Editing a minibinder against a TerB family protein

The target is a TerB family tellurite resistance protein from Chitinophagales, or possibly one domain of it.

Target sequence: MKNKEIFWKELYQKLGHLFYAVAFADGTVKTAEMEKLKKTVKERWLKAEESHDEFGSNAAFQIITVFDWLAAEQISGDKAYDIFAGFFRKNREWVDAVMKENILQTAVDISLAFRGENKDEHAFMENLKMLLDRKS

Starting binder sequence: QLEEELEEMMAEFLREVEELKKNGDTDAAIELMLEMMALLLQMEFESDDPEGQEIYEKFYRRVRKLLVEFLRERNGGDDDEEEEEEEEEEQ

Here is the predicted structure of the unmutated complex.
Amino acid sequence: MKNKEIFWKELYQKLGHLFYAVAFADGTVKTAEMEKLKKTVKERWLKAEESHDEFGSNAAFQIITVFDWLAAEQISGDKAYDIFAGFFRKNREWVDAVMKENILQTAVDISLAFRGENKDEHAFMENLKMLLDRKS
Amino acid sequence: QLEEELEEMMAEFLREVEELKKNGDTDAAIELMLEMMALLLQMEFESDDPEGQEIYEKFYRRVRKLLVEFLRERNGGDDDEEEEEEEEEEQ
């Protein structure tokens, strides 16, 4: 909690964990999923980084690099989700409503692009919504 | 050229990683590798030159491989107990 720059860098790293968990929920992460993540980060998160300034020019790229390392290490999606959730619970007061919505919308986009409709997807996304909306 | 410049940067980067590993600063070593990967990815993203993009991607993959190897060493440096055992069948 030392300063904003440290928080934002850690947040982007933990978003890599979350989005990996979203992509991994059907048991595989493929090259096409990585390319979709790159496109989504370019479209949604690089502009957000520029509007915050405190991170310098490349903090949002760590969403991609962390995702990539988790895939290479074959970390389970459940473990990756728990790491994000633990971070978020300890730091939720740092994440405003606009950021929470952007996180959720990105996770929905990844889920729709990489997974068909199935019950595991709905349960996972409902758990994420509950985490983001919980006040304490 | 670009590749030569990146090799020089890589050599200096590797020396810093090794120094951190020697000092037991494993979290810092991981962070440095992730930051190098992010820098290379940004250079690829900002490049308009397909040849340059390919070179940045090549170096990105090299750092990624080093990161994976480092994480394996940290997790299994001394845990060769089952597979490394005495069953040496070089027959």

Nothing here is measured in an experiment; all structures and binding effects are computed predictions.

The starting binder is our first working design. The first mutant puts methionine in place of its Glu35, which forms a salt bridge with target Lys9, and phenylalanine in place of Leu41, which rests against target Phe61 and Ile64. The pair is computed to be unfavorable and is dropped. Phe41 keeps both neighbors and reaches target Lys38, but Met35 finds no steady partner, and binder Glu31 loses its hydrogen bond to target Gln13. The missing polar contacts or the bulkier ring could be responsible.

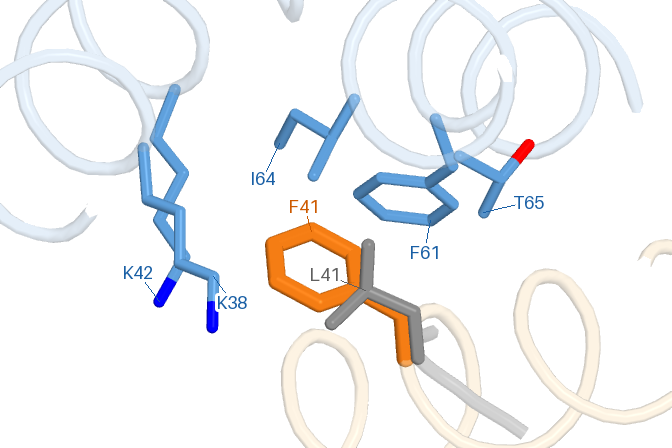
Phenylalanine (orange) in place of binder Leu41 (gray), with target residues including Lys38, Phe61 and Ile64 in blue. Only one of the repeated predictions is pictured each time, with dashes for its possible hydrogen bonds; the text goes by what most predictions agree on, which may be fewer bonds.

Next come glutamine in place of binder Met37, which touches target Thr65, and tyrosine in place of Leu41, beside target Phe61 and Ile64. The computed effect is unfavorable, so neither stays. Gln37 still meets Thr65, and Tyr41 adds a hydrogen bond to target Lys38. However, binder Leu34 and Leu71 lose contacts, suggesting that the new side chains disturb the fit of the helices.

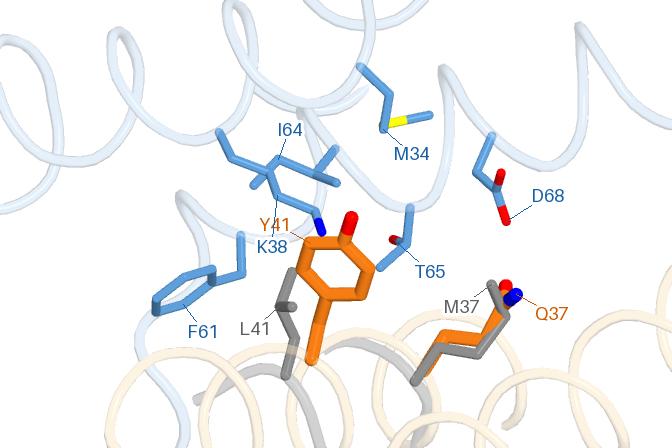
Tyrosine in place of binder Leu41 and glutamine in place of Met37, with target Lys38, Phe61, Ile64 and Thr65.

Another mutant has alanine in place of binder Leu41, over the same Phe61 and Ile64 patch, and glutamate in place of Gln42, which lies against target Ser57 and Phe61. It is computed to be unfavorable and is set aside. Glu42 gains a hydrogen bond to the backbone of target Asn58, but Ala41 no longer reaches Ile64. A methyl group may cover too little of this hydrophobic patch, though the new charge could also contribute.

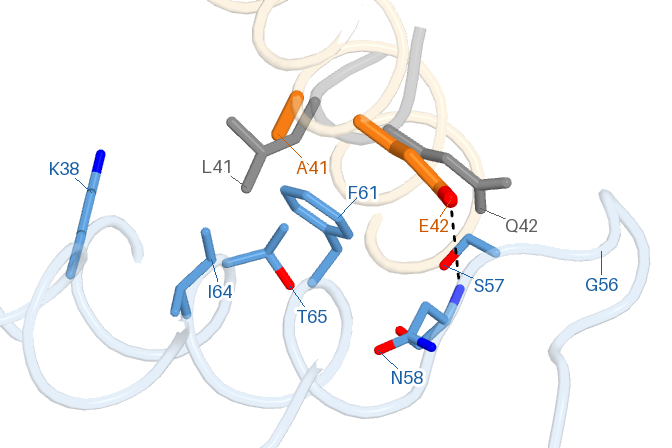
Glutamate in place of binder Gln42 and alanine in place of Leu41, with target Ser57, Asn58, Phe61 and Ile64.

In the binder's acidic tail, asparagine goes in place of Glu88, which has no lasting contact with the target. The edit is computed to be neutral and is not kept. Asn88 has no partner either, which probably explains the indifference.

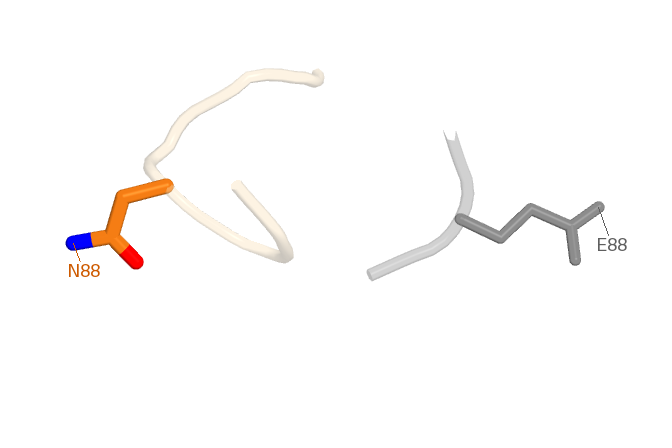
Asparagine in place of binder Glu88, with the old binder overlaid on the new pose and no target residue near enough to draw.

Back on the binder's second helix, phenylalanine in place of Leu41 is paired with glycine in place of Phe45. Both old residues touch target Phe61, with the leucine also meeting target Ile64 and the ring meeting target Lys42 and Leu46. Computed to be strongly unfavorable, the mutant is discarded. It has no reliably predicted binding position, so its contacts cannot be read. Glycine removes a large packing surface and tends to destabilize helices, a plausible cause that this pair does not isolate.

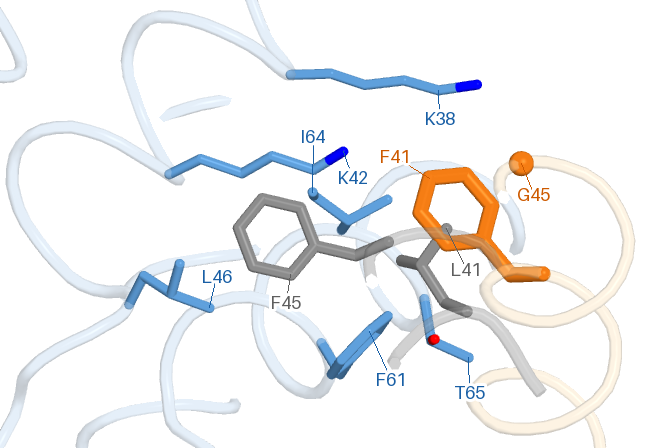
Phenylalanine in place of binder Leu41 and glycine in place of Phe45, with target Lys42, Leu46, Phe61 and Ile64.

The next mutant carries asparagine in place of binder Leu39, which has no steady target partner, and methionine in place of Tyr60, which hydrogen bonds to target Asp68. The combination is computed to be strongly unfavorable and is left behind. Asn39 gains a hydrogen bond to target Asn58, while Met60 makes no lasting contact. Losing the link between hydroxyl and carboxylate may cost more than the new bond returns.

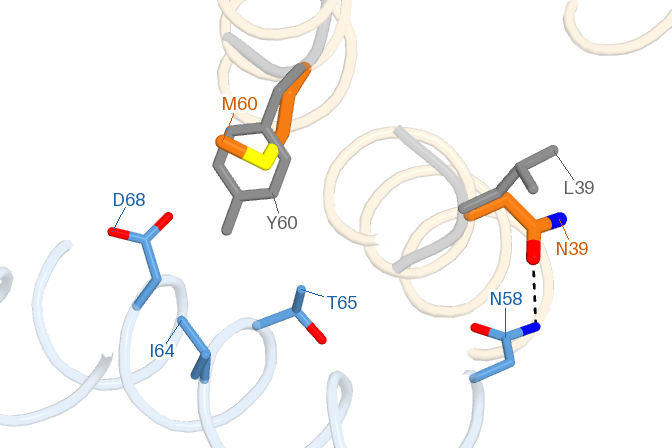
Methionine in place of binder Tyr60 and asparagine in place of Leu39, with target Asn58, Ile64, Thr65 and Asp68.

A single edit puts asparagine in place of binder Glu35, the salt bridge partner of target Lys9. Its computed effect is neutral, and the working design stands. Asn35 hydrogen bonds to target Gln62, while binder Glu31 loses its bond to target Gln13. The polar gains and losses seem to roughly cancel.

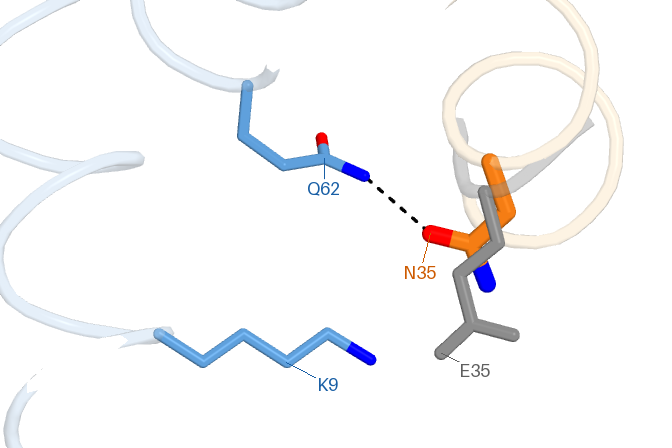
Asparagine in place of binder Glu35, with target Lys9 and Gln62.

On the third helix, valine goes in place of binder Tyr60, whose hydrogen bond runs to target Asp68. This is computed to be strongly unfavorable, so tyrosine stays. Val60 makes no steady contact, and the binder shifts, bringing its Arg64 near the like charge of target Lys38. As with methionine, the bond from this position is gone, which suggests that tyrosine's reach and hydroxyl help seat the helix.

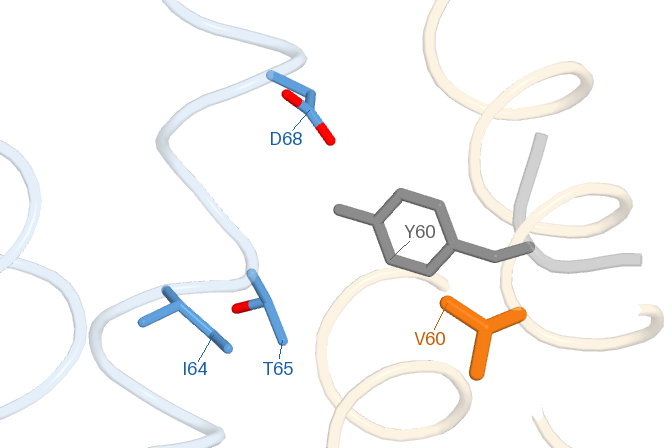
Valine in place of binder Tyr60, with target Ile64, Thr65 and Asp68.

Isoleucine in place of binder Leu67 changes the branching of a side chain that leans on target Trp69. The edit is computed to make no real difference and is not adopted. Ile67 leans on the same ring, whose broad face apparently accepts either hydrophobic shape.

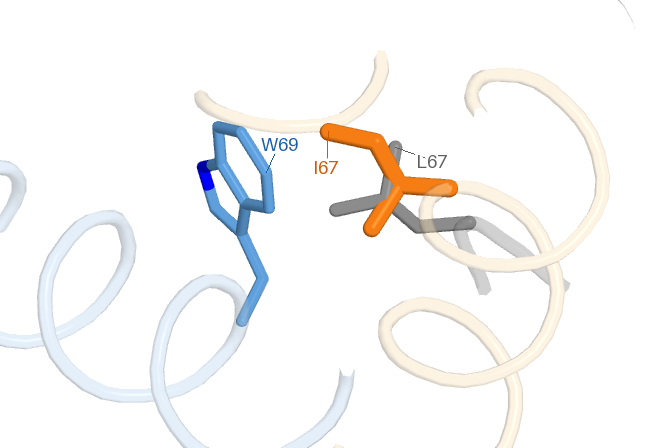
Isoleucine in place of binder Leu67, with target Trp69.

Then comes asparagine in place of binder Met37, next to target Thr65. The result is computed to be neutral, and methionine remains. Asn37 keeps the contact, so this spot seems to tolerate a smaller, polar residue. Binder Leu34 and Leu71 lose the same contacts as in the mutant with Gln37 and Tyr41, so those losses alone probably do not explain that earlier penalty.

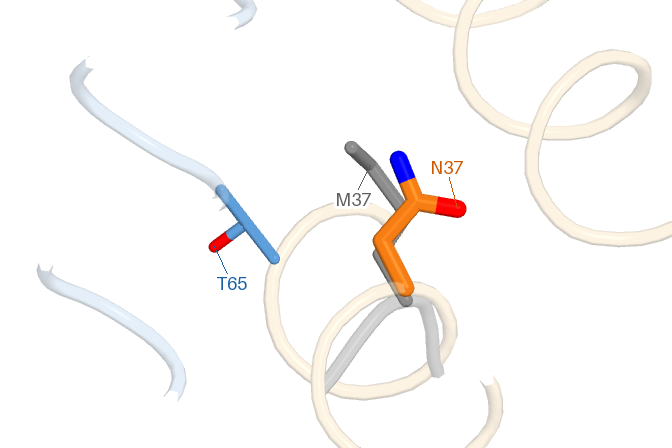
Asparagine in place of binder Met37, with target Thr65.

Glutamate in place of binder Leu41 brings a charge to the position covering target Phe61 and Ile64. The computed effect is strongly unfavorable, and leucine is retained. Glu41 still touches both and even forms a salt bridge with target Lys42. Stripping water from a carboxylate beside hydrophobic side chains likely costs more than that bridge repays.

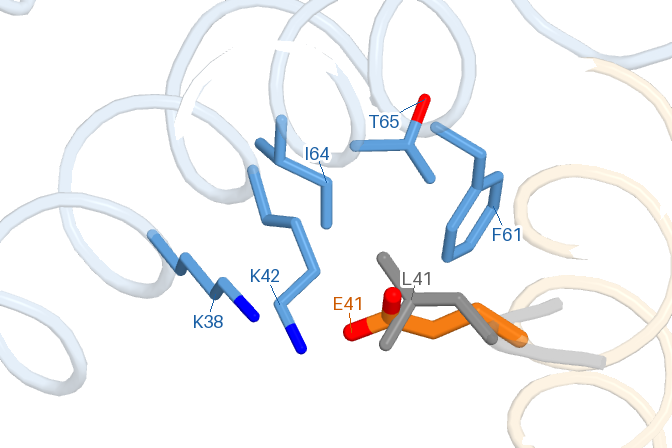
Glutamate in place of binder Leu41, with target Lys42, Phe61 and Ile64.

One helical turn along, tyrosine goes in place of binder Phe45, which nestles among target Lys42, Leu46 and Phe61. The edit is computed to be favorable and enters the working design. Tyr45 keeps the same neighbors. Elsewhere, binder Leu71 gains contact with target Ala72, while binder Glu31 loses its bond to target Gln13 and binder Glu35 its bridge to target Lys9. These contacts do not readily explain the gain, though a hydroxyl may suit the edge of a hydrophobic patch bordered by lysine.

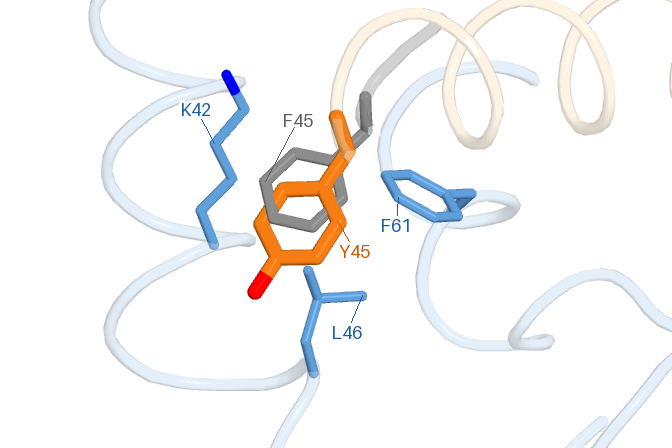
Tyrosine in place of binder Phe45, with target Lys42, Leu46 and Phe61.

With Tyr45 aboard, the next mutant adds glutamine in place of binder Glu44, which only grazes target Lys38, and glutamate in place of Leu67, which sits on target Trp69. Together they are computed to be strongly unfavorable, and both are dropped. Gln44 has no steady partner, and Glu67 remains against the tryptophan. A carboxylate is probably a poor match for that ring, but the edit at position 44 may matter too.

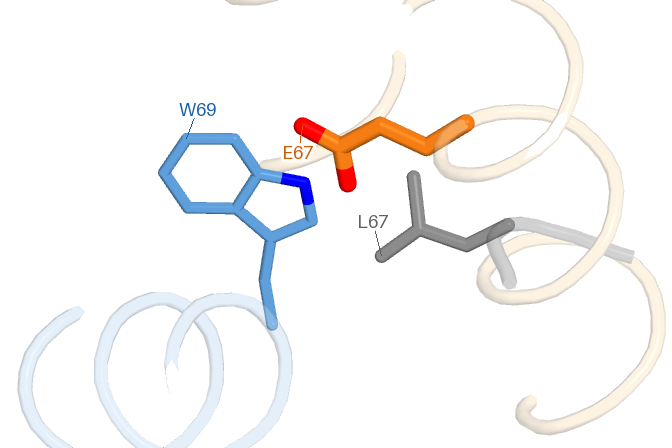
Glutamate in place of binder Leu67, with target Trp69.

Tyrosine in place of binder Glu44 alters that glancing contact with target Lys38 by itself. It is computed to be strongly unfavorable and is rejected. Tyr44 finds no lasting contact, and packing rearranges: despite gains elsewhere, binder Tyr45 leaves target Leu46 and binder Leu34 leaves target Trp69. Both replacements of Glu44 remove a negative charge near a lysine, so longer-range attraction may be involved, though the contacts leave the size of the penalty unexplained.

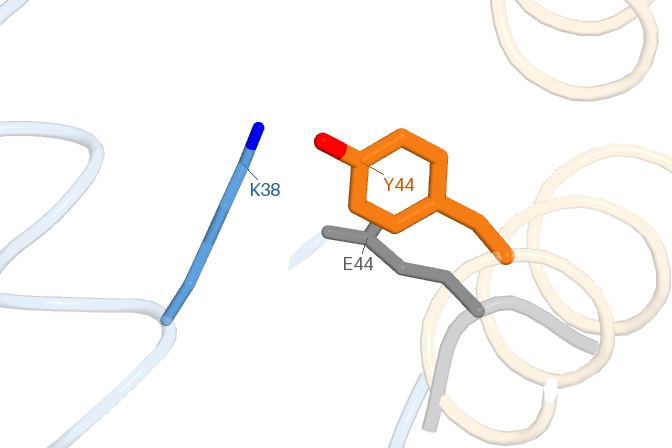
Tyrosine in place of binder Glu44, with target Lys38.

Two edits on the third helix follow: aspartate in place of binder Glu57, which lies near the like charge of the target's Glu35, and tyrosine in place of binder Asn75, which just brushes target Glu73. The mutant is computed to be unfavorable and goes no further. Neither new residue holds a contact. The binder shifts, its Leu71 parts from target Ala72 and Glu73, and its own Glu35 approaches target Asp53. One repulsion may simply have been traded for another, with packing lost along the way.

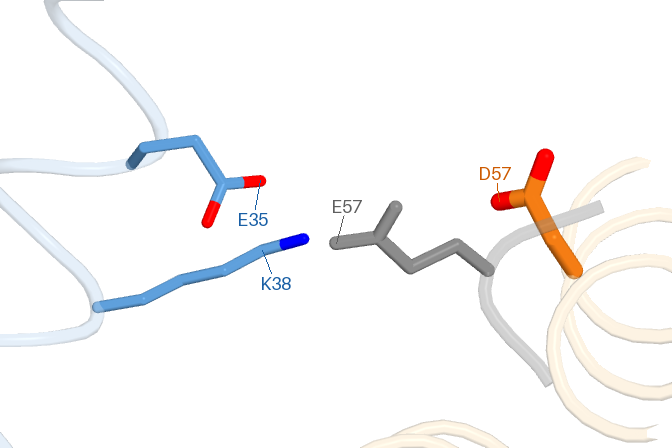
Aspartate in place of binder Glu57, with target Glu35 and Lys38.

Another pair puts asparagine in place of binder Glu35, which now lies against target Phe55 and near the negative target Glu54, and threonine in place of Leu71, which touches target Trp69, Ala72 and Glu73. The computed effect is favorable, and both join the working design. Asn35 hydrogen bonds to target Lys9 and Gln62 and touches target Asp53 and Phe55. Thr71 stays on Trp69 and hydrogen bonds to Glu73, while binder Glu31 regains target Gln13. A neutral amide plausibly suits the acidic loop, but the same edit alone makes no difference in the starting design, so neither edit can take sole credit.

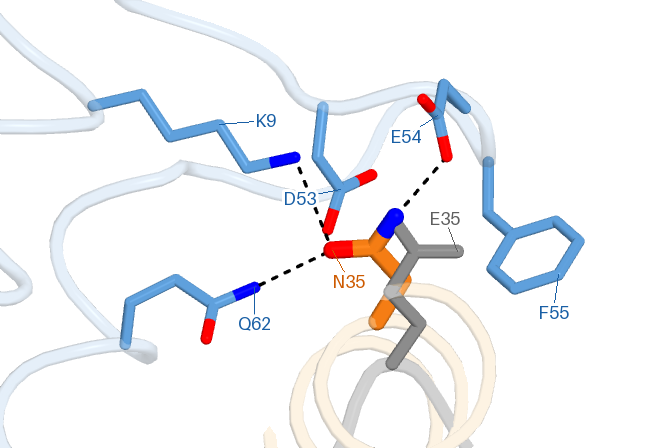
Asparagine in place of binder Glu35, with target Lys9, Asp53, Glu54, Phe55 and Gln62.

Next, leucine goes in place of binder Arg64, which lies along target Asp68 and forms a salt bridge with it. The edit is computed to be favorable and is carried forward. Leu64 still touches Asp68 and also meets target Trp69. Exposed salt bridges often contribute little because water competes for both charges, so covering more of the tryptophan may be the better bargain.

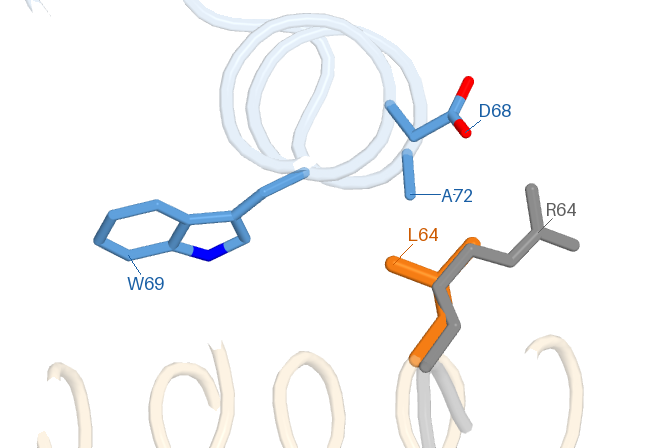
Leucine in place of binder Arg64, with target Asp68, Trp69 and Ala72.

Early in the second helix, a mutant has asparagine in place of binder Ala28, which lacks a steady target contact, and threonine in place of Ile30, which touches target Trp69. The pair is computed to be neutral and is not taken up. Asn28 remains unpartnered and Thr30 still meets the ring, perhaps because threonine preserves part of isoleucine's branched shape.

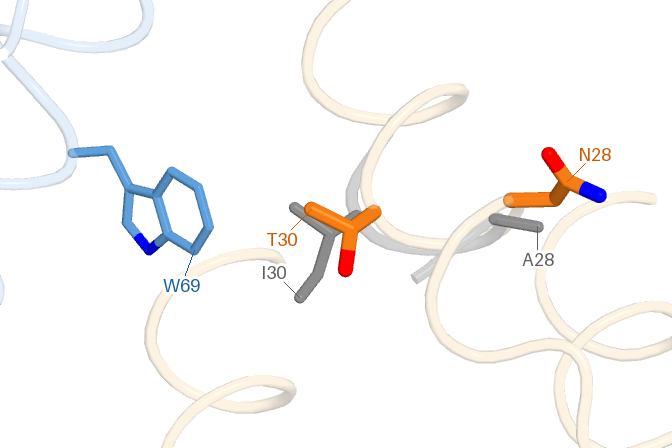
Threonine in place of binder Ile30 and asparagine in place of Ala28, with target Trp69.

Serine in place of binder Glu87 changes a tail residue with no regular target partner. The computed effect is neutral, leaving the working design as it is. Ser87 also stays clear of the target, consistent with this part of the tail lying outside the interface.

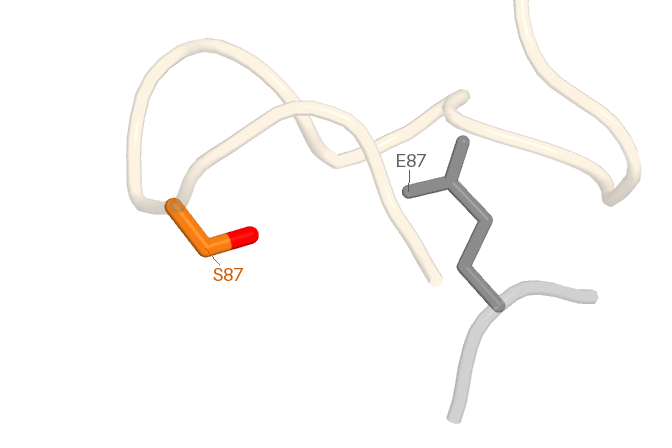
Serine in place of binder Glu87, with the old binder overlaid on the new pose and no target residue near enough to draw.

The best design overall carries Asn35, Tyr45, Leu64 and Thr71. Relative to the start it is computed to be strongly favorable, and its interface is predicted with confidence.

Final binder sequence: QLEEELEEMMAEFLREVEELKKNGDTDAAIELMLNMMALLLQMEYESDDPEGQEIYEKFYRRVLKLLVEFTRERNGGDDDEEEEEEEEEEQ

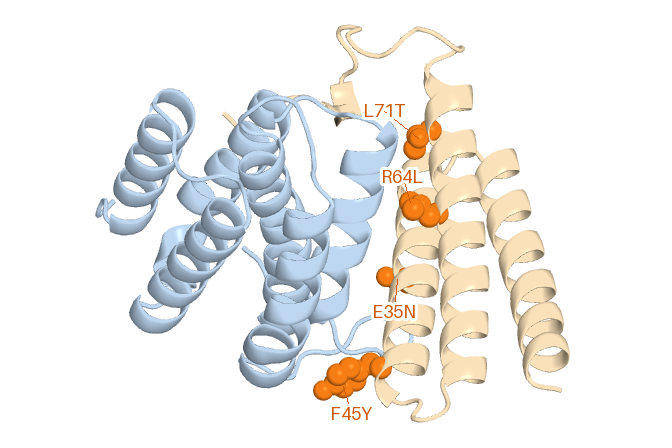
The whole final complex, with the target in pale blue, the binder in pale orange and side chains that differ from the start as orange spheres.

The predictions favor a binder that covers two hydrophobic patches and places hydrogen bonds around them. At target Phe61, Ile64 and Leu46, they favor leucine at binder position 41 and an aromatic ring at 45, with tyrosine ahead of phenylalanine. Every mutant that replaces Leu41 fares worse, although only glutamate is tested alone. Around target Trp69, binder Ile30, Leu34, Leu64 and Leu67 supply the packing, with leucine preferred to arginine at 64 and either leucine or isoleucine accepted at 67.

For polar contacts, the predictions favor binder Tyr60 reaching target Asp68 and, as a pair, Asn35 near target Lys9, Glu54 and Gln62 with Thr71 beside target Glu73. Binder Glu31 also links to target Lys9 and Gln13, while binder Leu32, Met36 and Leu39 gather around target Phe55. The predictions argue against putting negative charge on the Phe61 patch and probably on Trp69, and against giving up the binder's Tyr60, its Glu44 or, less certainly, its ring at 45.